# Designing a minibinder for a DDE Tnp4 domain

A leucine on a helix near the target's C-terminus sits at the heart of this site, surrounded by nonpolar side chains and touched by several binder residues at once. The target is a DDE Tnp4 domain-containing protein from Bilateria, possibly just one domain of it. Every structure and change in binding described here is a model's prediction, not an experimental observation.

Target: MRFQFPCLTSIIDCFEIRIEHPKKLKAHAKTYSNYKKWTTAKYLIACHPSGGITFLSKGWGGRASDVHIVRQSGFLSSSYHQPGDQILADRGFTLGEDFAVLGTHLIMPAFTRGRKQLPGKDVEESRVKSNIRIHIVIGVLKGRFHILDGPIPMRLVKSQMDERQHRQEATIDKIVHVCAALVNMPSSVV

Starting binder: MSFKEEIRKENMKIIVTYFRDLAREDGFTKEDYIKFIRKVLSEFISEEKIEDFIKEIFKLIKEA

In silico complex, binder last:
């Protein structure tokens, strides 16, 4: 029963896919991160609590923060939300004001050491149950499609600028979108 | 149209769009494209259903 979050429409998280290291480390010195330099492509994914995947971003460098990806991926477009919608995210998606501008409400774990009051047991249990859905979806996506295991060759990860200097989707991004659409198919199809 | 049919239709559009885009990338022969589609689908769709699914994809690509 979802009476704790009656308007929940999106559960969001990010996931990463292993990519091949750049061959020229000198050329990428300023992008060399503590997290293992160019080792992953990162995607924002959303699902509906009763449905499937409702949003999937382009690939971002693995050093991009979750907040940055949400702000730049197009997920904050009014085309994906209606006033009154609730969005569930894990800790670190500190986007309460961004969603408030859309007339929506961001739900995140309470801070136990902060100034916020702890939620009741029933509310916390409902939040945890709802959040399991996105992890199941990510698990299916990454577990069923061995093409996503990596490391993905760099030529599939590169995106090119079009004539208007807009970044195009990389080949791997198209493949990930196909995989996500297959995960969304009704069981009678697969 | 039922809710399941709507979901299927929307996701089929996504699949068709991206497979068509992949077919237009440099270095892809028609044979390579068909093998690639089958490889991706076979990781998720059963052997009993894959041929019908592939036929539907190619029909929709022709219509687009």

That leucine is Leu182. Residues numbered above 100 belong to the target, and the rest to the 64-residue, three-helix binder. Each candidate is made from the incumbent, the best design so far, and compared with it.

## Arg8 to Met, Phe44 to Val, Lys49 to Asn

How do these three substitutions fare? The calculation strongly disfavors them and cannot place the binder reliably. Originally, Arg8 lies against target Met185, Pro186 and Val189, loop residue Phe44 covers a patch including Phe145 and Leu182, and Lys49 hydrogen-bonds to the target's tail. Valine probably leaves that patch underfilled, but any mutation could be responsible.

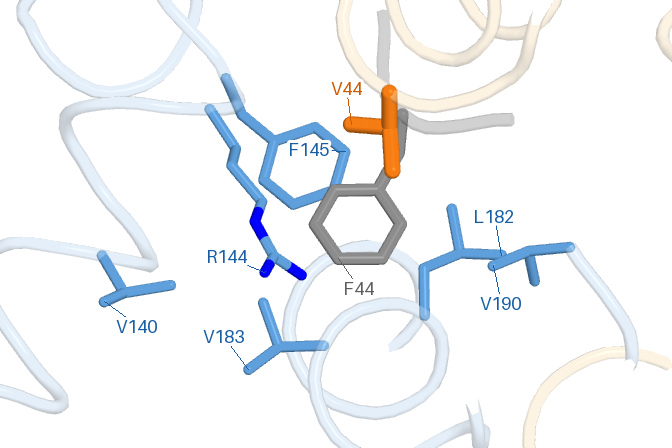
Phe44 to Val, with the old side chain gray, the new one orange, and target residues including Phe145, Leu182 and Val183 blue. The close-ups each come from a single predicted structure, whose polar contacts are dashed; some don't hold up in repeat predictions, and the text doesn't count them.

## Arg8 to Tyr, Lys49 to Gln

What about tyrosine and glutamine at these positions? The pair is heavily disfavored, with no dependable binding arrangement. Tyrosine might suit the nonpolar surface around target Pro186, while glutamine lacks the charge and reach lysine offers the backbone of Ser188 and Val190. Their effects cannot be separated here.

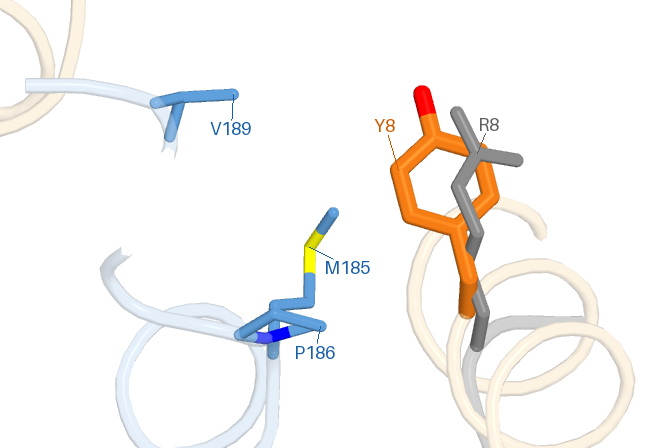
Arg8 to Tyr beside target Met185, Pro186 and Val189.

## Glu10 to Lys, Arg24 to Lys

Do two lysines on the first helix matter? The calculation favors them, and this candidate becomes the incumbent. Neither position holds a lasting target contact, before or after. Binder Leu22 gains target Ile175 and Glu25 loosens against Thr171, but these shifts do not explain the gain.

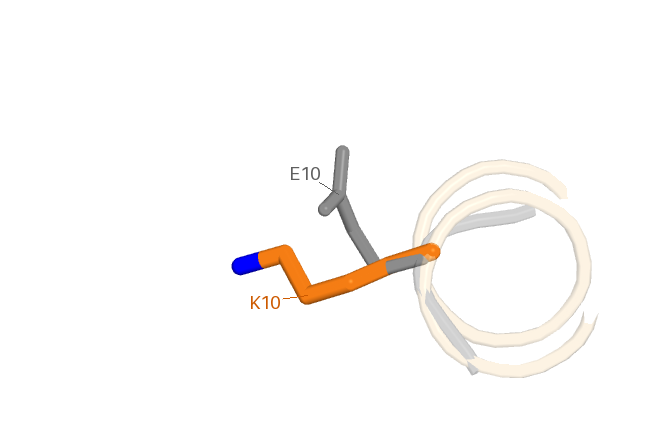
Glu10 to Lys, with no target residue close enough to draw.

## Ile7 to Met, Arg8 to Tyr, Ile34 to Thr

How does tyrosine fare with these partners? The combination is favored and carried forward. Met7 rests on target Pro186, which isoleucine only grazed. Tyr8 keeps the incumbent's contacts with Pro186 and Val189 and adds Met185, while position 34 stays off the interface. Better nonpolar coverage plausibly helps, though no mutation earns sole credit. Tyrosine's acceptance casts suspicion on Gln49 in the earlier pairing.

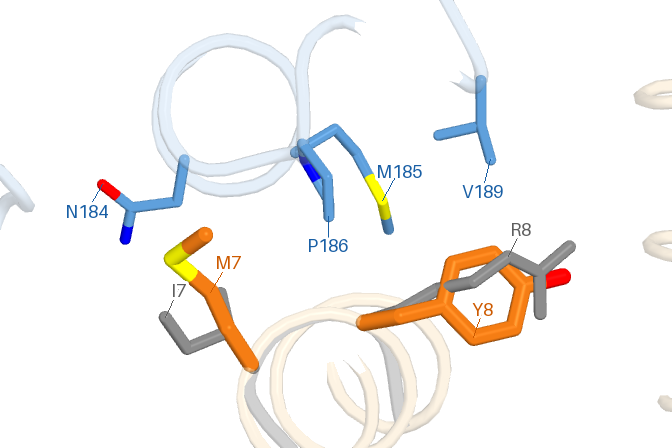
Arg8 to Tyr and Ile7 to Met near target Asn184, Met185, Pro186 and Val189.

## Asp32 to Glu, Glu43 to Leu

What follows from lengthening one acid and removing another? The candidate is sharply disfavored, and its placement is uncertain. Asp32 has no persistent target contact, whereas Glu43 touches Phe145 and hydrogen-bonds to the backbone of His146. Leucine's side chain cannot hydrogen-bond, making it the likelier culprit.

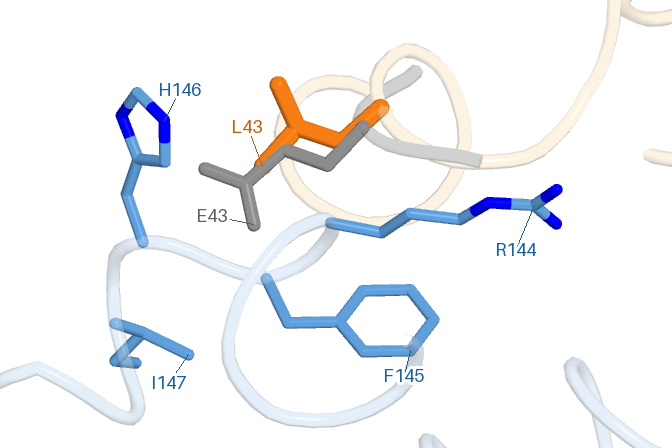
Glu43 to Leu near target Arg144, Phe145, His146 and Ile147.

## Ile15 to Leu, Leu41 to Pro, Ile45 to Met

Can the residues around the central leucine be reshaped this way? The calculation disfavors the set by a wide margin and settles on no trustworthy complex. All three original residues touch target Leu182, with Ile15 also meeting Val178 and Ala181, and Ile45 meeting Val190. The replacements are nonpolar too, so shape may be the difficulty.

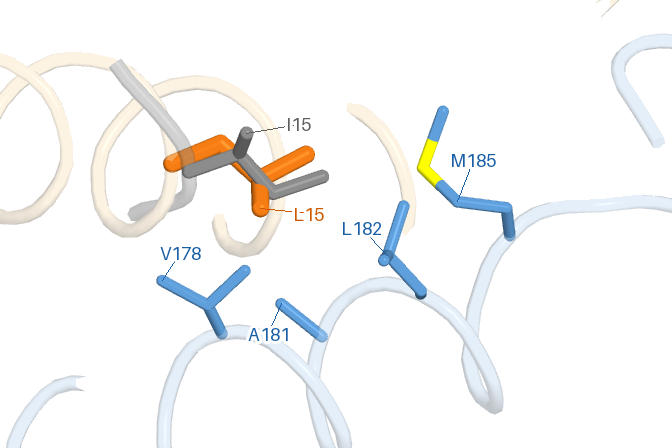
Ile15 to Leu beside target Val178, Ala181, Leu182 and Met185.

## Ile15 to Leu, Ile45 to Met

Does leaving out the proline change the answer? No: this pair is also strongly disfavored, again without a reliable structure. Replacing the isoleucines is therefore enough to cause the predicted loss. One or both may need their particular branching to fit around target Leu182.

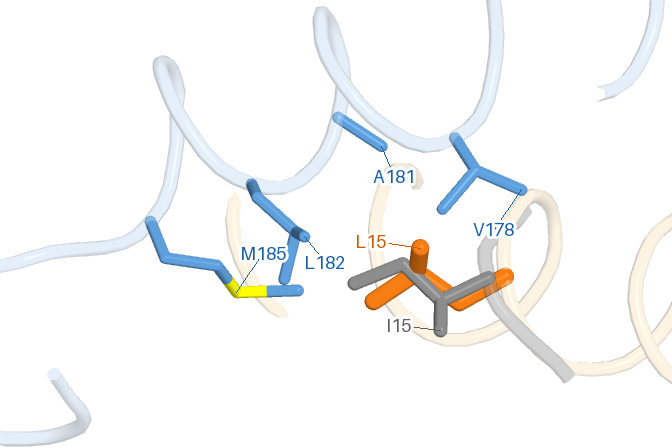
Ile15 to Leu with target Val178, Ala181, Leu182 and Met185.

## Ser46 to Gly, Lys49 to Glu

How does a glycine paired with a charge reversal fare? It is heavily disfavored, leaving the binder's position in doubt. In the incumbent, Ser46 hydrogen-bonds to the backbone of target Val190, and Lys49 to that of Ser188. Glycine may loosen the loop, and glutamate cannot donate a hydrogen bond to a backbone carbonyl.

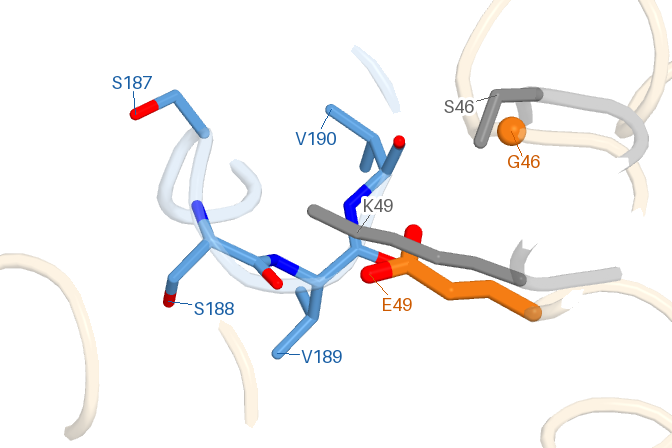
Lys49 to Glu and Ser46 to Gly, laid onto the earlier design's pose, near target Ser188, Val189 and Val190.

## Tyr33 to Phe, Leu41 to Pro

What does proline do in this company? The calculation favors the candidate, making it the new incumbent. Position 33 remains without a stable target contact. Where Leu41 touched target Leu182, Pro41 meets Arg144 and Phe145. Elsewhere, binder Lys4 gains Pro186 and Ser188, and Tyr8 gains Val190, although Glu25 loses its hydrogen bond to Thr171. Proline may set a helpful loop shape, but Phe33 could contribute too.

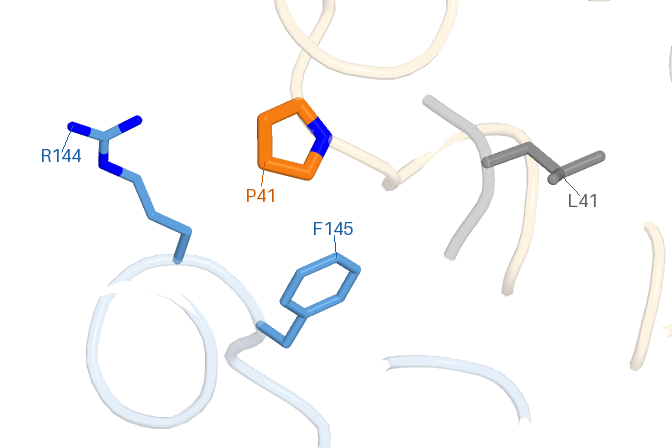
Leu41 to Pro, with the old binder laid onto the new pose, beside target Arg144 and Phe145.

## Ile15 to Trp, Phe19 to Met, Lys49 to His

Can the interface take this reshuffling of rings? The result is strongly disfavored, with no credible docking arrangement. Ile15 and Phe19 both rest on target Val178, where tryptophan may be too bulky. Histidine may also fall short of the Val189 backbone, which Lys49 now hydrogen-bonds to.

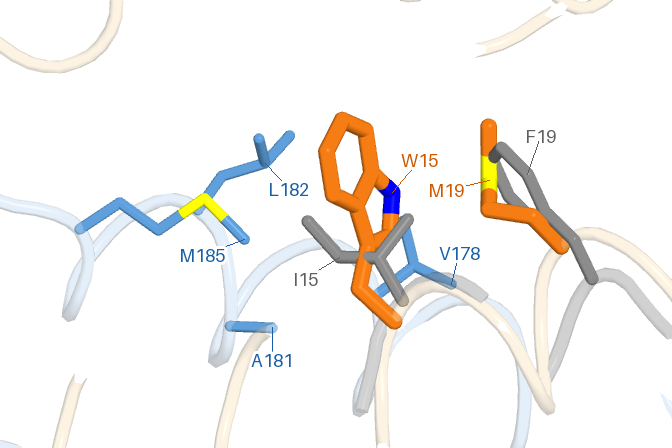
Ile15 to Trp and Phe19 to Met near target Val178, Ala181 and Leu182.

## Lys4 to Phe, Leu22 to Trp

What do two more aromatics bring to the first helix? The calculation sharply disfavors them. Phe4 keeps target Pro186 but loses lysine's hydrogen bond to Ser188. Trp22 trades Lys174 for Thr171 and Ile175, and binder Ile45 slips off Val190. The new packing apparently does not repay these losses.

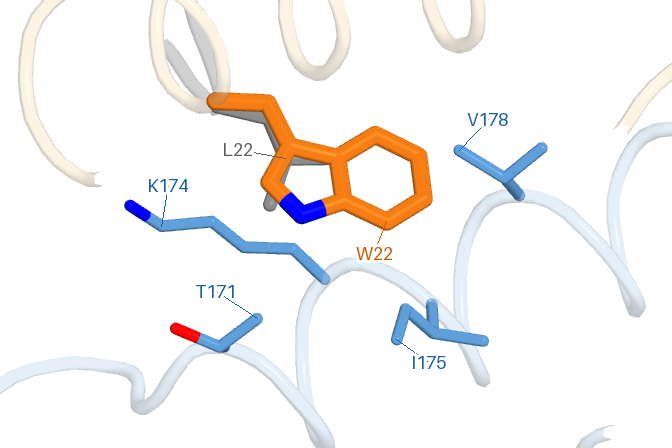
Leu22 to Trp among target Thr171, Lys174, Ile175 and Val178.

## Leu22 to Gln, Glu43 to Trp, Ile45 to Trp

How do a glutamine and two loop tryptophans fare? They are heavily disfavored, and the modelled complex is unreliable. Tryptophan cannot keep the salt bridge Glu43 now makes with target Arg144, and may crowd Leu182 and Val190 at position 45. Glutamine also puts a polar group where Leu22 lay against Lys174.

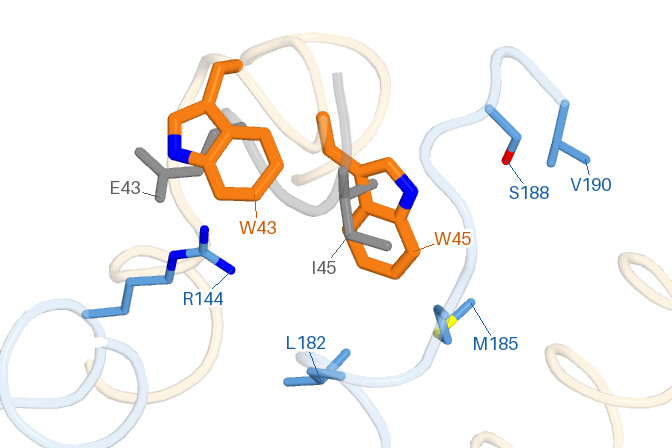
Ile45 to Trp and Glu43 to Trp near target Arg144, Leu182 and Val190.

## Asp26 to Glu, Phe28 to Glu

What happens with glutamates near the first helix's end? The calculation strongly disfavors them. Glu26 retains the hydrogen bond to target Thr171 but switches its salt bridge from Lys174 to Arg155. Glu28 abandons phenylalanine's contacts with Thr171 and Ile175, and binder Ile15 and Phe36 lose Val178. Lost nonpolar packing is a likely cost.

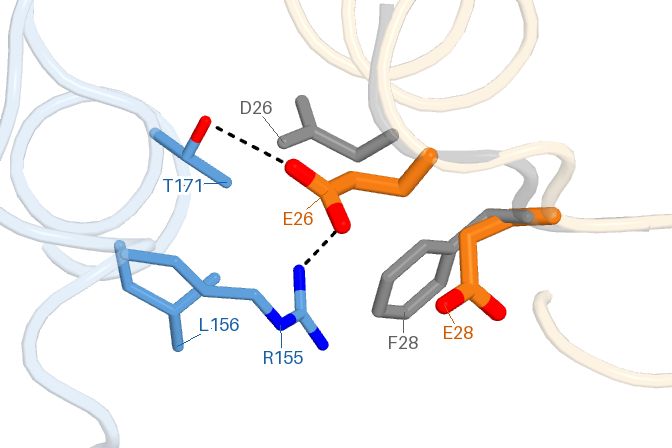
Asp26 to Glu and Phe28 to Glu, with the old binder laid onto the new pose, near target Arg155, Leu156 and Thr171.

## Pro41 to Met, Ile45 to Met

Does the loop suit two methionines? This candidate is disfavored. Met41 leaves target Arg144 and Phe145 and only brushes Leu182 and Val190. Met45 keeps Val190 but loses Leu182, while binder Phe36 loses Ile147, Val178 and Cys179. The flexible side chains seem to fit less snugly.

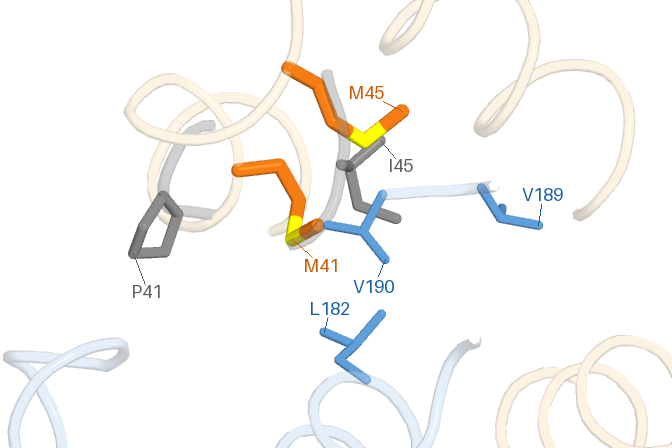
Ile45 to Met and Pro41 to Met, with the old binder laid onto the new pose, near target Leu182, Val189 and Val190.

## Tyr18 to Ala, Ile45 to Val

What is the effect of trimming two side chains? The calculation disfavors it by a large margin. Tyr18 hydrogen-bonds to target Glu169 and lies across Lys174, His177 and Val178, whereas alanine merely skims Lys174 and Val178. Val45 keeps Val190 but misses Leu182. Both mutations probably leave gaps.

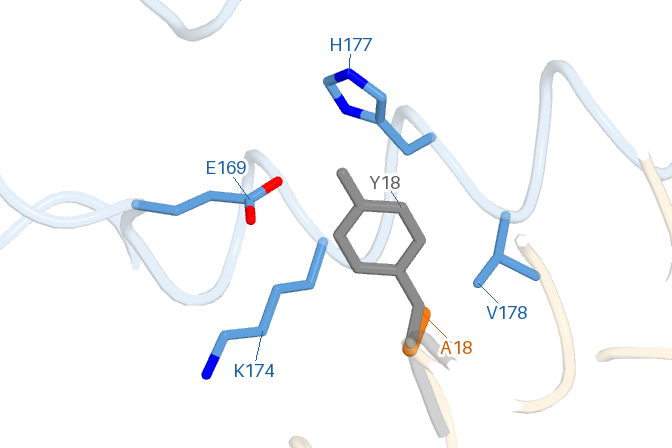
Tyr18 to Ala beside target Glu169, Lys174, His177 and Val178.

## Lys4 to Pro, Lys49 to Ile

Can nonpolar residues stand in for these lysines? The swap is strongly disfavored. Pro4 scarcely reaches target Pro186, and Ile49 scarcely reaches Val189. The hydrogen bonds to Ser188 and the Val189 backbone disappear, as does binder Glu43's salt bridge. The target's tail appears to suit long hydrogen-bond donors.

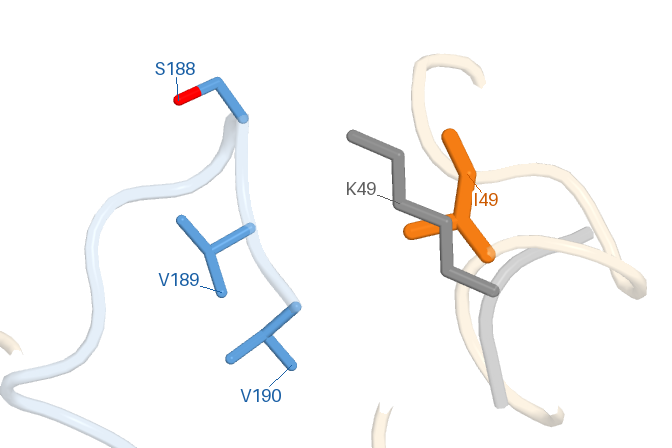
Lys49 to Ile near target Ser188, Val189 and Val190.

## Glu25 to Lys, Pro41 to Phe

How does a charge reversal fare alongside a loop aromatic? The calculation disfavors the pair. Position 25 stays marginal, near target Lys174. Phe41 meets Leu182, as the original leucine did, but gives up Arg144 and Phe145, and binder Lys4 and Tyr8 lose Pro186. This fits the idea that proline helps seat the binder.

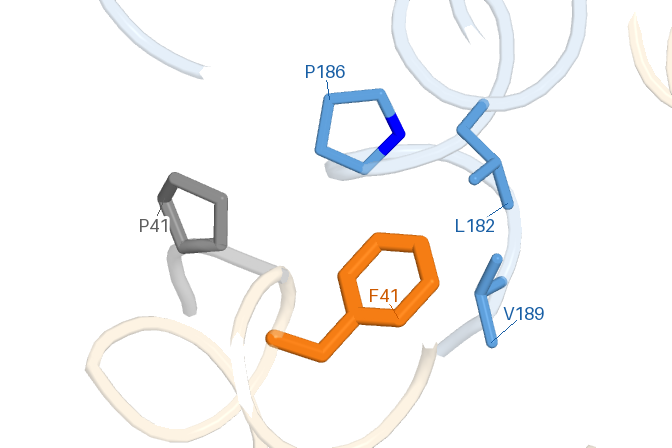
Pro41 to Phe, with the old binder laid onto the new pose, near target Leu182, Pro186 and Val189.

## Tyr8 to Phe, Leu22 to Tyr, Glu43 to Trp

What comes of these aromatic substitutions? They are heavily disfavored, and no convincing complex emerges. Phenylalanine could plausibly keep Tyr8's nonpolar contacts from target Met185 to Val190. Extra bulk beside Lys174 and removal of the salt bridge to Arg144 are likelier causes, though neither is tested alone.

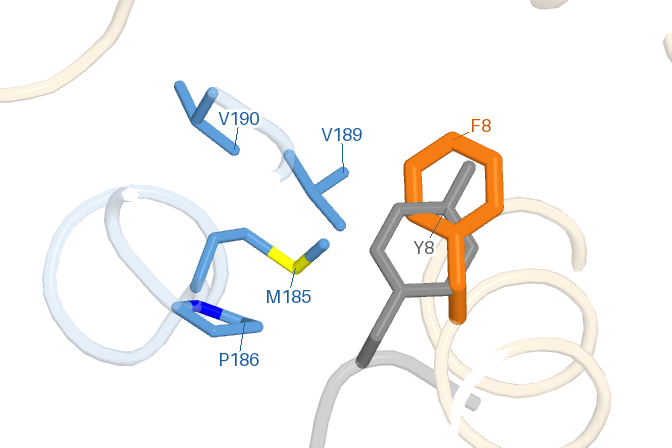
Tyr8 to Phe beside target Met185, Pro186, Val189 and Val190.

## The best design and what the target wants

The best design carries Ile7 to Met, Arg8 to Tyr, Glu10 to Lys, Arg24 to Lys, Tyr33 to Phe, Ile34 to Thr and Leu41 to Pro. The calculation strongly favors it over the start and models its interface confidently.

Final binder: MSFKEEMYKKNMKIIVTYFRDLAKEDGFTKEDFTKFIRKVPSEFISEEKIEDFIKEIFKLIKEA

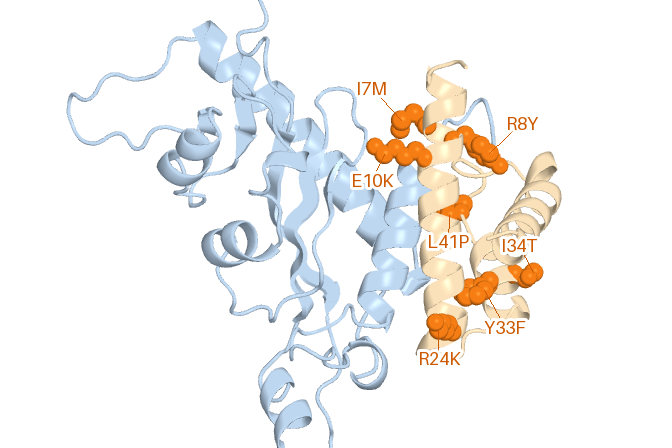
The final complex, with the target pale blue, the binder pale orange, and side chains that differ from the start as orange spheres.

The predictions favor a closely fitted nonpolar center, with binder Ile15, Phe36, Ile45 and Phe53 around target Leu182. They also favor rings at its margins: Tyr8 over Met185 and Pro186, Tyr18 reaching Glu169, Phe28 against Ile175, and Pro41 and Phe44 against Arg144 and Phe145.

At the polar rim, the favored design has acids facing positive charges, with binder Asp21 and Asp26 at target Lys174, and Glu43 at Arg144. Binder Asn11 hydrogen-bonds to Asn184, while Lys4, Ser46 and Lys49 hold the target's tail.

The predictions argue against resizing or reshaping Ile15 and Ile45, replacing Leu22, stripping the rings from positions 18, 28, 41 and 44, or giving up Lys4, Glu43 or Lys49. Because every candidate combines mutations, each single-position preference remains an inference.